Side-chain swaps in a nanobody against a fungal cupin domain protein

The starting design is a nanobody (VHH) that meets its target with all three CDR loops and one face of its framework. The target is an (S)-ureidoglycine aminohydrolase cupin domain-containing protein from Agaricales, or possibly one domain of it.

Target sequence: MRLRNWKETVAPTIEDTLRDVHPHTLEEGFHWYAPPGQHVWIKCGDEEGKNVKWRQGTIGGEGDMVFCPMGPFRTYEVYYTVKRKEYKVLMTPGLQPELKPDTPEVRELLRQDGVFI

Starting nanobody: EVQLVESGGGLVQPGGSLRLSCAASGFTFSGTIMAWYRQAPGKGRELVAGISDELITYYADSVKGRFTISRDNAKNTLYLQMNSLRPEDTAVYYCAALRRDYVTGGLILHWGQGTLVTVSS

The predicted pose of the binder on its target:
Amino acid sequence: MRLRNWKETVAPTIEDTLRDVHPHTLEEGFHWYAPPGQHVWIKCGDEEGKNVKWRQGTIGGEGDMVFCPMGPFRTYEVYYTVKRKEYKVLMTPGLQPELKPDTPEVRELLRQDGVFI
Amino acid sequence: EVQLVESGGGLVQPGGSLRLSCAASGFTFSGTIMAWYRQAPGKGRELVAGISDELITYYADSVKGRFTISRDNAKNTLYLQMNSLRPEDTAVYYCAALRRDYVTGGLILHWGQGTLVTVSS
């Protein structure tokens, strides 16, 4: 199966989630279907927008579809915790490289970036 | 503060037309992706049409050829021309602005209060 990143992909529809594909870098977008309860990584700051880093998160469910020039995209509710407080954001896999699935391949990229000890 | 105020809803017969307007303030309208959503009674909210800052448009299949989205950047106003209306178009129509949250990198949809469109004989 040919690996794709979001810069090379036309992402026109909700069903444009690619299974069994993973990103080669943390900077590239990556399309996938994110079922409720899926563990993810999100690059985000604290409540003041400081201390930006990769944090663990969980998919809560689907949000509203959004339009952008590349087409409509499925959004997901992403829950994460900073200083014991839970936050929720809407994100679109593929367009936003700050969201990654929690997979062995992504964990290796994070380790190379210094995220794991 | 972001404000979106819809107007132009009402009761119309099947086959009729309505034009919805959305007055926007509190953000740079001309650089913002705008959209219309609708929510019928007992159903989820759905994306109807969208328009980018560069005037690239999108339409849901259910409205293609009948609805036209447009914007007037000089008046900070978004429009939806609805022609050949059908009973299944009955819904509350919402104006929305898509923005990116610089703190989280996430997406934010700002919503208006909605305007009711009823298509009935």
């Amino acid at each position: 199966m040919r690996l794709r990143n979001w810069k090379e992909t036309v992402a026109p529809t909700i069903e444009d989630t690619l299974r069994d594909v993973h990103p080669h870098t943390l900077e590239e977008g990556f399309h996938w279907y994110a079922p409720p309860g899926q563990h993810v990584w999100i690059k985000c700051g604290d409540e003041e927008g400081k201390n930006v880093k990769w944090r663990q998160g969980t998919i809560g469910g689907e949000g509203d579809m959004v339009f952008c020039p590349m087409g409509p995209f499925r959004t997901y509710e992403v829950y994460y915790t900073v200083k014991r407080k839970e936050y929720k954001v809407l994100m679109t896999p593929g367009l936003q490289p700050e969201l990654k699935p929690d997979t062995p391949e992504v964990r290796e990229l994070l380790r190379q970036d210094g995220v794991f000890i | 503060e972001v404000q979106l105020v819809e107007s132009g809803g009402g009761l119309v017969q099947p086959g009729g037309s309505l034009r919805l307007s959305c007055a926007a303030s509190g953000f740079t309208f001309s650089g913002t992706i705008m959209a219309w959503y609708r929510q019928a009674p007992g159903k989820g909210r759905e994306l109807v049409a969208g328009i980018s800052d560069e005037l690239i448009t999108y339409y849901a299949d259910s409205v293609k050829g009948r609805f036209t989205i447009s914007r007037d950047n000089a008046k900070n106003t978004l429009y939806l021309q609805m022609n050949s209306l059908r009973p299944e178009d009955t819904a509350v129509y919402y104006c929305a602005a898509l923005r990116r949250d610089y703190v989280t990198g996430g997406l934010i949809l700002h919503w208006g209060q909605g305007t009711l469109v009823t298509v009935s004989s």

Residues are numbered sequentially along each chain, not by an antibody scheme. All structures and binding effects here come from computation, and none has been measured.

Much of the nanobody rests on a target loop that begins at Asp64. In the framework, Arg45 forms a salt bridge with that aspartate, Trp111 lies against it, and Tyr37 hydrogen-bonds to the backbone of target Met65. The binder's Ile33, Leu47 and Tyr58 gather around target Phe67, while its Ile56 meets target Pro69.

In CDR3, Leu98 and Leu109 cover target Val66, Arg100 pairs with target Glu98, Val103 touches target Gly49, and Thr104 rests on target Val89. The binder's Gly105 and Leu107 use their backbones to hydrogen-bond with target Gln96 and Leu90, respectively.

Each variant makes one swap in the parent, meaning the best nanobody so far.

Variant 1. Say whether I56Y, in CDR2, raises predicted binding. Result: It doesn't; it lowers it sharply. Ile56 lies against target Pro69, a nonpolar pairing suited to a compact aliphatic side chain. With tyrosine there, the nanobody cannot be placed reliably on the target. The longer, rigid ring may not fit the same space. The starting design remains the parent.

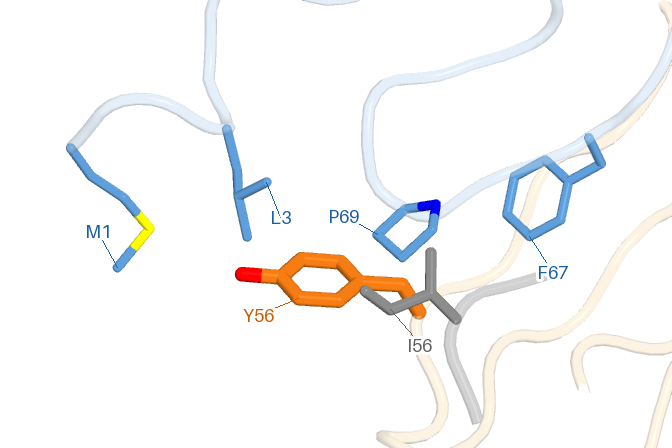
Close-up of I56Y, with the old side chain in gray, the new one in orange, and target Met1, Leu3, Phe67 and Pro69 in blue. Dashes in these pictures mark polar contacts in a single prediction; the discussion ignores those that don't recur across predictions.

Variant 2. Is modelled binding lower or higher after G50I, in CDR2? Result: Far lower. Gly50 only grazes target Phe67, and the isoleucine variant has no dependable binding position. Glycine has no side chain, so it probably leaves room for the target's ring that a branched residue would take away. The swap is dropped.

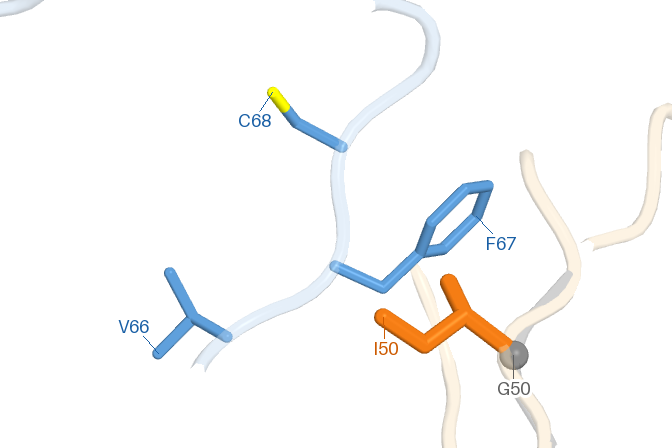
G50I laid onto the parent's pose, with target Val66, Phe67 and Cys68.

Variant 3. What is the computed verdict on Y102R, in CDR3? Result: Beneficial. Neither Tyr102 nor Arg102 keeps a steady hold on the target, so direct contacts do not explain the gain. A flexible, charged side chain may suit this spot better than an aromatic ring, but that is conjecture. Y102R is carried forward in the new parent.

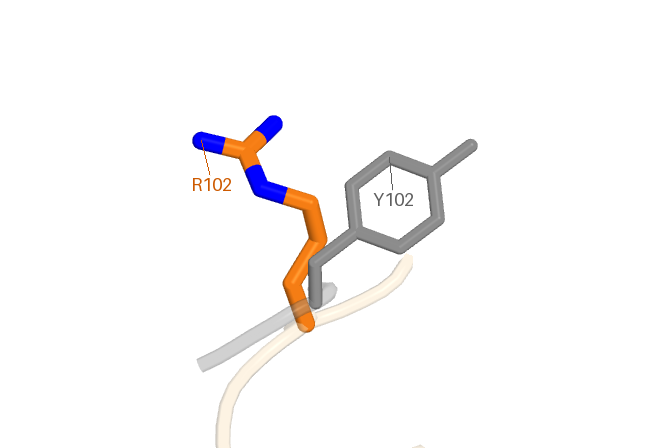
Close-up of Y102R, with no target residue near enough to be drawn.

Variant 4. What does V103R, in CDR3, do to predicted affinity? Result: It raises it. In the parent, Val103 only brushes target Cys44, Gly45, Asp46 and Gly49. Arg103 lies against target Gly45, Asp46, Glu47 and Tyr87, and its backbone hydrogen-bonds to the backbone of that glycine. A long, positive side chain is a natural match for this acidic loop, though no salt bridge appears and the gain may owe more to the backbone settling into place. V103R joins the parent.

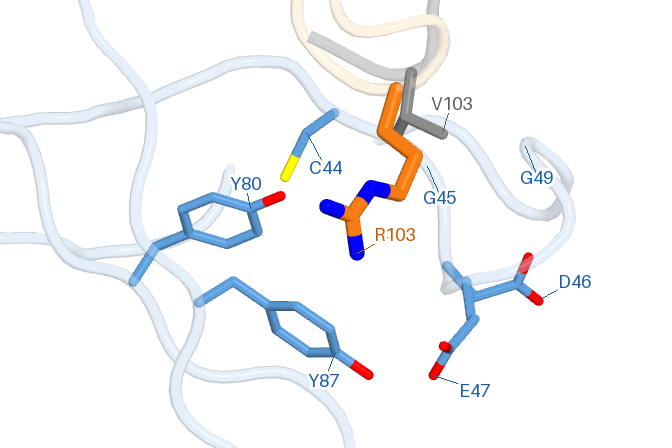
V103R among target Cys44, Gly45, Asp46, Glu47, Gly49, Tyr80 and Tyr87.

Variant 5. How does R103S alter the modelled interaction? Result: It leaves it essentially unaltered. Ser103 keeps the packing and backbone hydrogen bond with target Gly45. It gives up arginine's contacts with target Asp46, Glu47 and Tyr87, but adds a hydrogen bond to target Tyr80. Since a small, neutral polar residue does about as well, neither length nor positive charge seems essential here. The parent keeps Arg103.

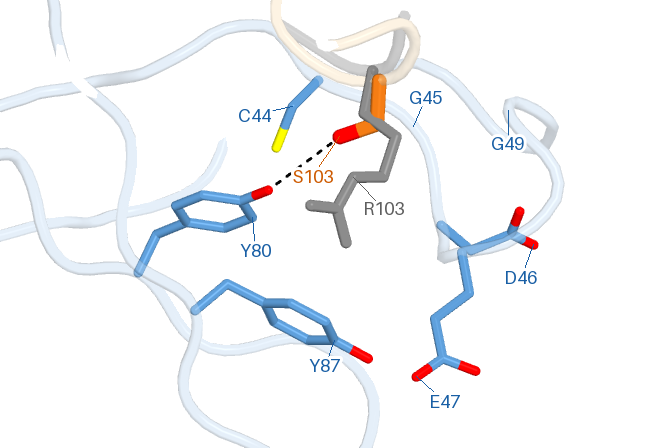
R103S beside target Gly45, Asp46, Glu47, Tyr80 and Tyr87.

Variant 6. Say whether D101F, in CDR3, raises computed binding. Result: It doesn't; binding falls steeply. Asp101 rests on target Val89, whereas Phe101 merely skims target Tyr80. Nearby, the binder's Arg102 gains a hydrogen bond to the backbone of target Epsilon-free Glu47, while its Thr104 loses contact with target Ile42. The bulky ring appears to rearrange CDR3 and loosen its seat on the target's strands, at a cost the new bond does not repay. Asp101 stays.

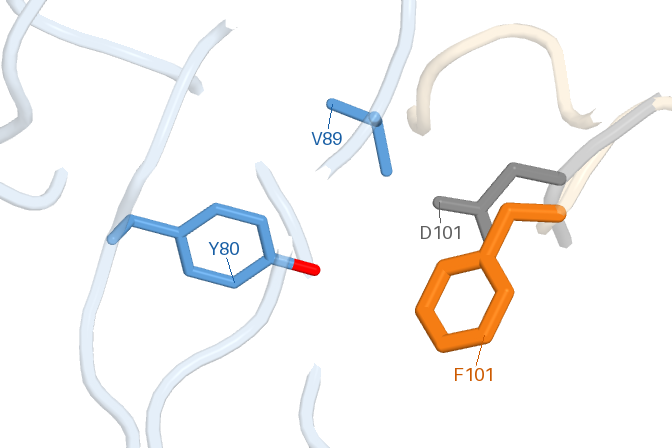
D101F with target Tyr80 and Val89.

Variant 7. Is predicted binding lower or higher after R103Y? Result: Much lower. Tyr103 lies against target Glu48 and Gly49, without arginine's backbone bond to target Gly45 or its contact with target Tyr87. The binder's Asp101 also leaves target Val89, and its Thr104 leaves target Ile42. The ring seems to find a different resting place and draw its neighbours off the strands. The parent is unchanged.

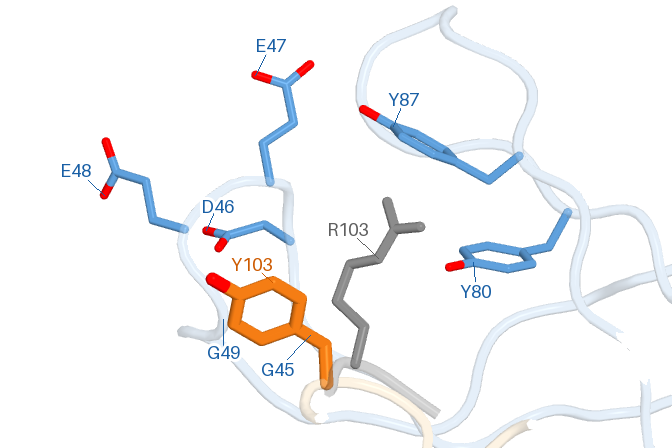
R103Y alongside the target stretch from Gly45 to Gly49 and target Tyr80 and Tyr87.

Variant 8. What is the modelled verdict on R103I? Result: Strongly detrimental. Ile103 rests only on target Gly49, the backbone bond to target Gly45 is gone, and the nanobody shifts position. Its Asp101 loses target Val89, and its Thr104 loses target Ile42 and Cys44. Arginine and serine both make the backbone bond and fare better than valine, tyrosine and isoleucine, which do not. This suggests that position 103 helps set the path of the loop. Arg103 is retained.

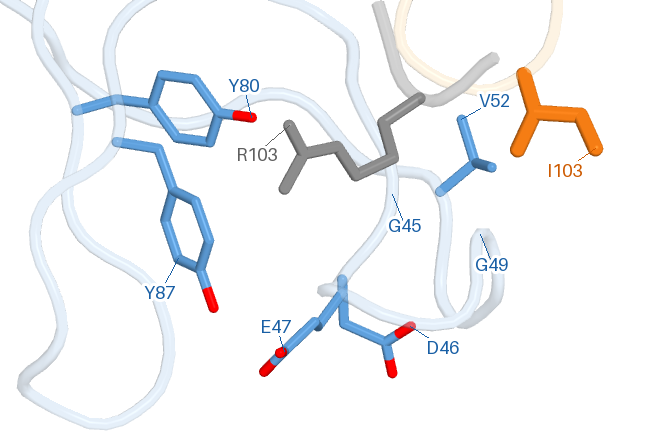
R103I with target Gly45, Asp46, Glu47, Gly49, Val52, Tyr80 and Tyr87.

Variant 9. What does G50Y, in CDR2, do to expected affinity? Result: It lowers it greatly. In place of glycine's light touch on target Phe67, there is no trustworthy arrangement of the two proteins. An aromatic side chain fares as poorly as the aliphatic one, which points to a shortage of space. Gly50 stays.

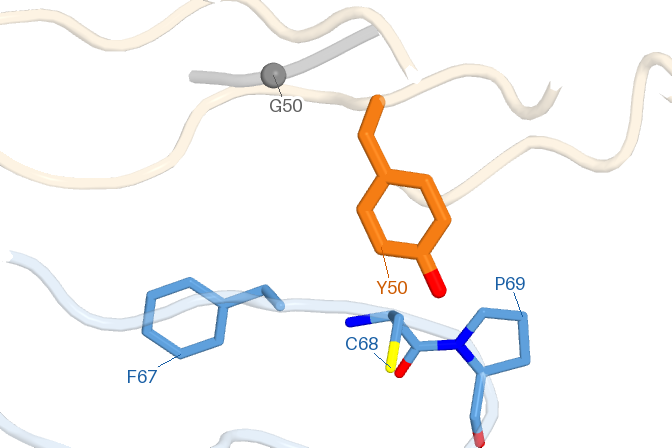
G50Y next to target Phe67, Cys68 and Pro69.

Variant 10. How does G106L, in CDR3, alter the predicted interaction? Result: The interaction is greatly diminished. Gly106 passes lightly over target Val89, Leu90, Met91 and Gln96, and the leucine variant yields no convincing complex. This glycine sits between two binder residues whose backbones hydrogen-bond to the target, so a side chain could disrupt their close approach. The swap is discarded.

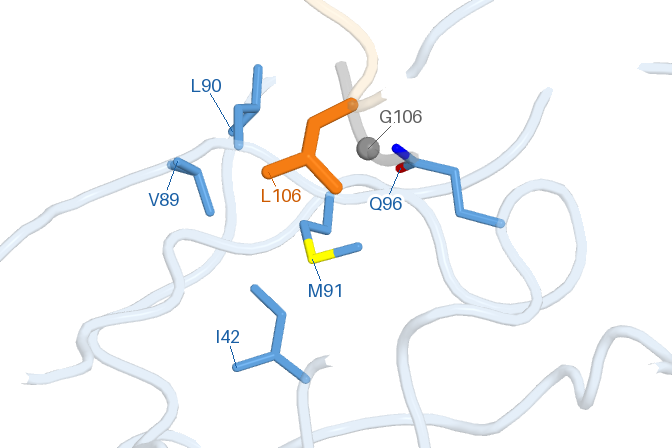
G106L amid target Ile42, Val89, Leu90, Met91 and Gln96.

Variant 11. Say whether S52Y, in CDR2, raises modelled binding. Result: It doesn't; binding is about flat. Ser52 has only glancing contact with target Phe67 and Pro69, while Tyr52 settles against that proline. Aromatic rings often pair well with proline, and there appears to be room for one, but the added contact brings no clear advantage. The parent keeps Ser52.

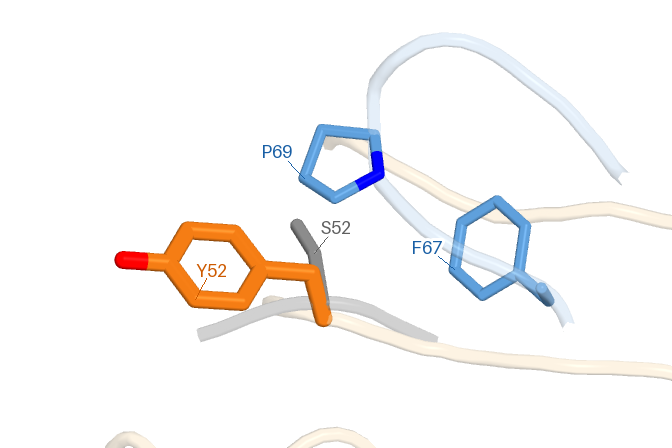
S52Y with target Phe67 and Pro69.

Variant 12. Is computed binding lower or higher after R99Y, in CDR3? Result: Lower. Neither Arg99 nor Tyr99 touches the target consistently, so the contacts leave this loss unexplained. Arginine might contribute through its charge or by supporting the shape of CDR3. It remains in the parent.

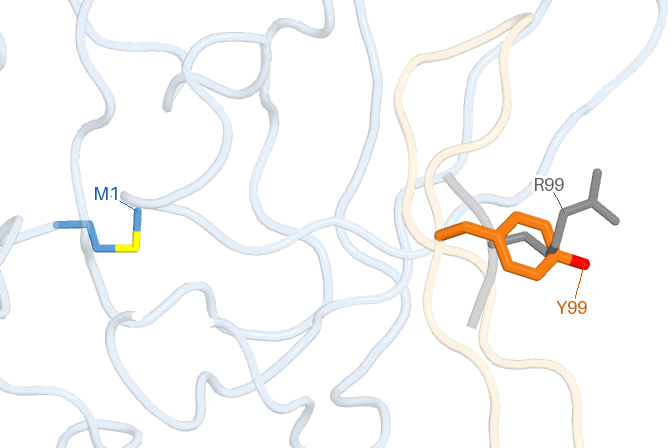
R99Y with target Met1.

Variant 13. What is the predicted verdict on T104H, in CDR3? Result: Detrimental. Thr104 nestles among target Ile42, Cys44, Tyr80 and Val89, a largely nonpolar patch on the strands. His104 packs against and hydrogen-bonds to target Tyr80 but loses the other three. A small branched side chain probably fits this patch better than a flat ring does. Thr104 stays.

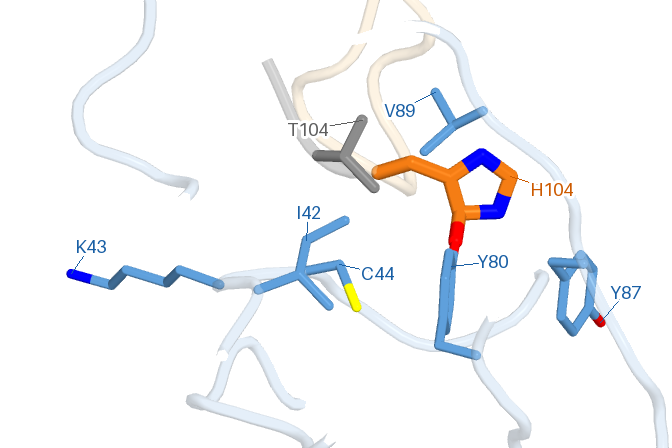
T104H among target Ile42, Lys43, Cys44, Tyr80, Tyr87 and Val89.

Variant 14. What does G106M do to modelled affinity? Result: It lowers it severely. Where Gly106 skims target Val89, Leu90, Met91 and Gln96, methionine leaves the nanobody without a credible placement. Methionine is unbranched and more adaptable than leucine, so flexibility apparently does not make up for bulk here. The parent stands.

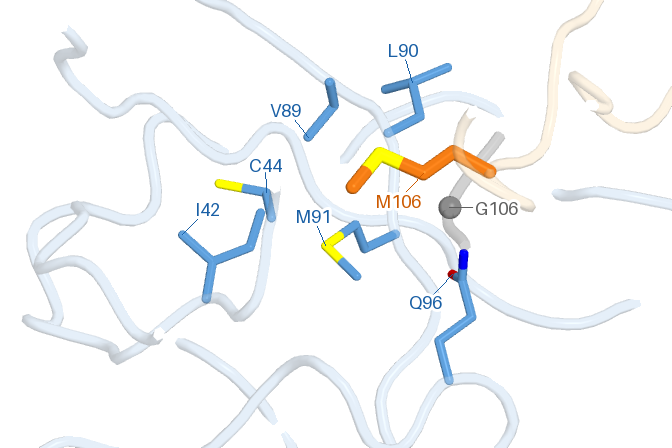
G106M with target Ile42, Cys44, Val89, Leu90, Met91 and Gln96.

Variant 15. How does E54W, in CDR2, alter the computed interaction? Result: The interaction is much diminished. Glu54 has no lasting contact with the target, yet the tryptophan variant cannot be positioned with confidence. No lost contact accounts for this. Removing a charge or adding a large ring may disturb CDR2 or its approach to the target. Glu54 is kept.

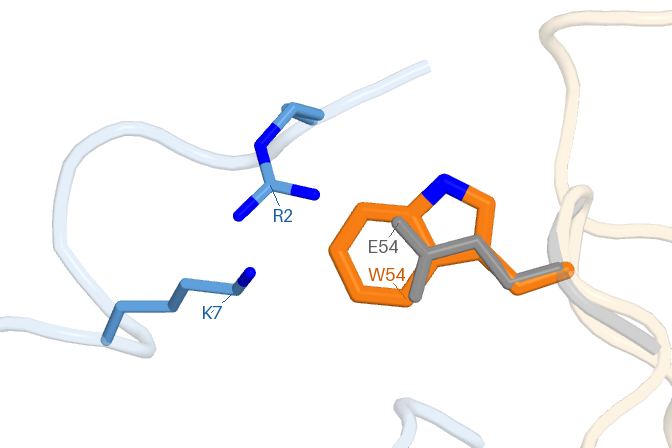
E54W laid onto the parent's pose, with target Arg2 and Lys7.

Variant 16. Say whether T104Y raises predicted binding. Result: It doesn't; it lowers it. Tyr104 keeps threonine's contact with target Val89 but not those with target Ile42, Cys44 and Tyr80. Next door, the binder's Arg103 loses its backbone bond to target Gly45 and its packing against target Asp46 and Tyr87. As with histidine, the ring seems too large for the patch, and here it also unsettles a neighbour. The swap is dropped.

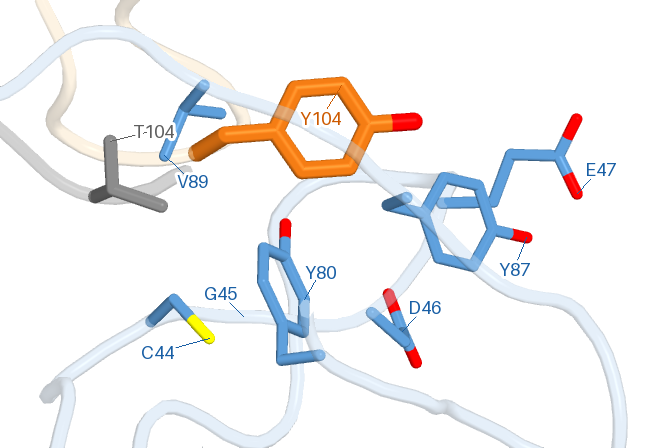
T104Y beside target Cys44, Gly45, Asp46, Glu47, Tyr80, Tyr87 and Val89.

Variant 17. Is expected binding lower or higher after L107F, in CDR3? Result: Higher. In the parent, Leu107 touches target Phe73 and shares a backbone hydrogen bond with target Leu90. Phe107 preserves that bond and packs instead against target Val66, Leu90 and Leu95. The broader ring probably fills this hydrophobic site more fully, enough to outweigh the contacts lost between binder Arg103 and target Asp46 and between binder Thr104 and target Cys44. L107F joins the parent.

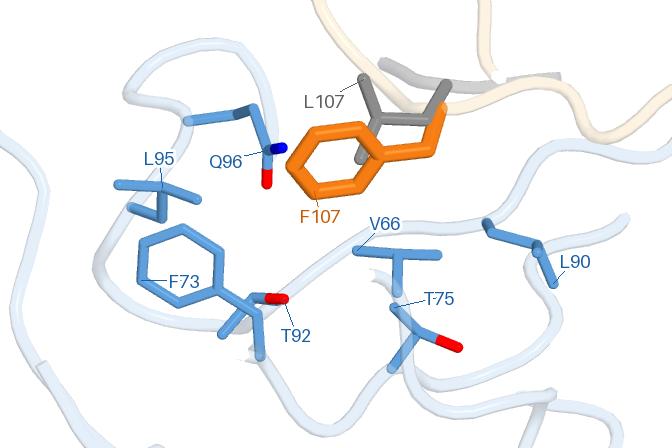
L107F among target Val66, Phe73, Thr75, Leu90, Thr92, Leu95 and Gln96.

Variant 18. What is the computed verdict on G106T? Result: Strongly detrimental. Glycine's faint contacts with target Val89, Leu90, Met91 and Gln96 give way to a complex too uncertain to interpret. Threonine is smaller and more polar than leucine or methionine, yet it too costs heavily. The position probably needs either glycine's small size or backbone angles that other residues adopt poorly. Gly106 stays.

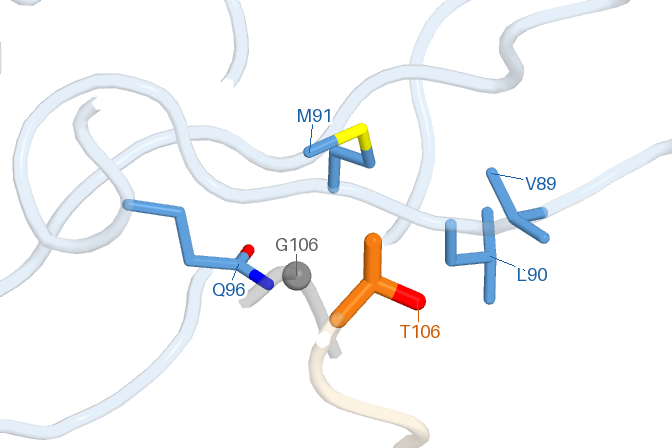
G106T with target Val89, Leu90, Met91 and Gln96.

The best design carries Y102R, V103R and L107F. It is predicted to bind far better than the start, with moderate confidence in the modelled interface.

Final nanobody: EVQLVESGGGLVQPGGSLRLSCAASGFTFSGTIMAWYRQAPGKGRELVAGISDELITYYADSVKGRFTISRDNAKNTLYLQMNSLRPEDTAVYYCAALRRDRRTGGFILHWGQGTLVTVSS

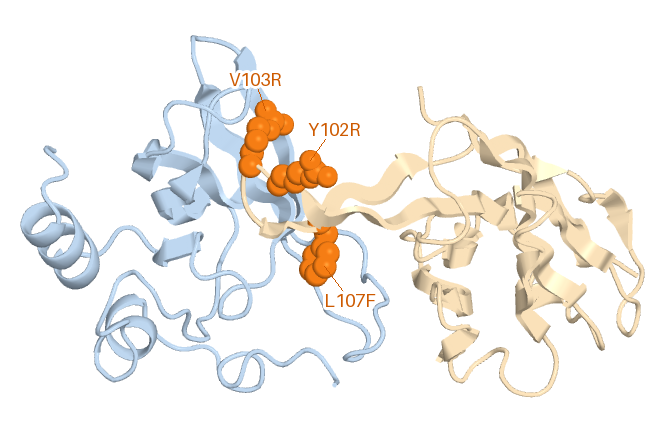
The whole final complex, with the target in pale blue, the binder in pale orange, and the side chains that differ from the start as orange spheres.

The predictions favor a binder that holds two neighbouring surfaces of this target. On the loop around target Phe67, they place hydrophobic or aromatic side chains: the binder's Ile33, Leu47, Ile56, Tyr58, Leu98 and Leu109. Framework Tyr37, Arg45 and Trp111 add a hydrogen bond, a salt bridge and packing at target Asp64 and Met65. Of these binder residues, only Ile56 is tested by a swap, so the roles of the rest are read from the modelled structure.

On the target's strands and adjoining loops, CDR3 carries the interface. The predictions favor aspartate over phenylalanine at binder position 101, compact threonine at 104, and phenylalanine over leucine at 107, with backbone hydrogen bonds from 105 and 107. At 103 they favor arginine or serine, both of which can bond through the backbone to target Gly45, although the final model shows Arg103 mainly against target Tyr87. They also prefer arginine to tyrosine at binder positions 99 and 102, for reasons the contacts do not reveal.

The predictions argue against adding side chains at the binder's Gly50 and Gly106, against isoleucine or tyrosine at 103, and against the rings tried at 54, 56 and 104. A ring at 52 is merely tolerated. Aromatic bulk is predicted to pay off only at 107, where hydrophobic target residues can receive it and the backbone hydrogen bond survives.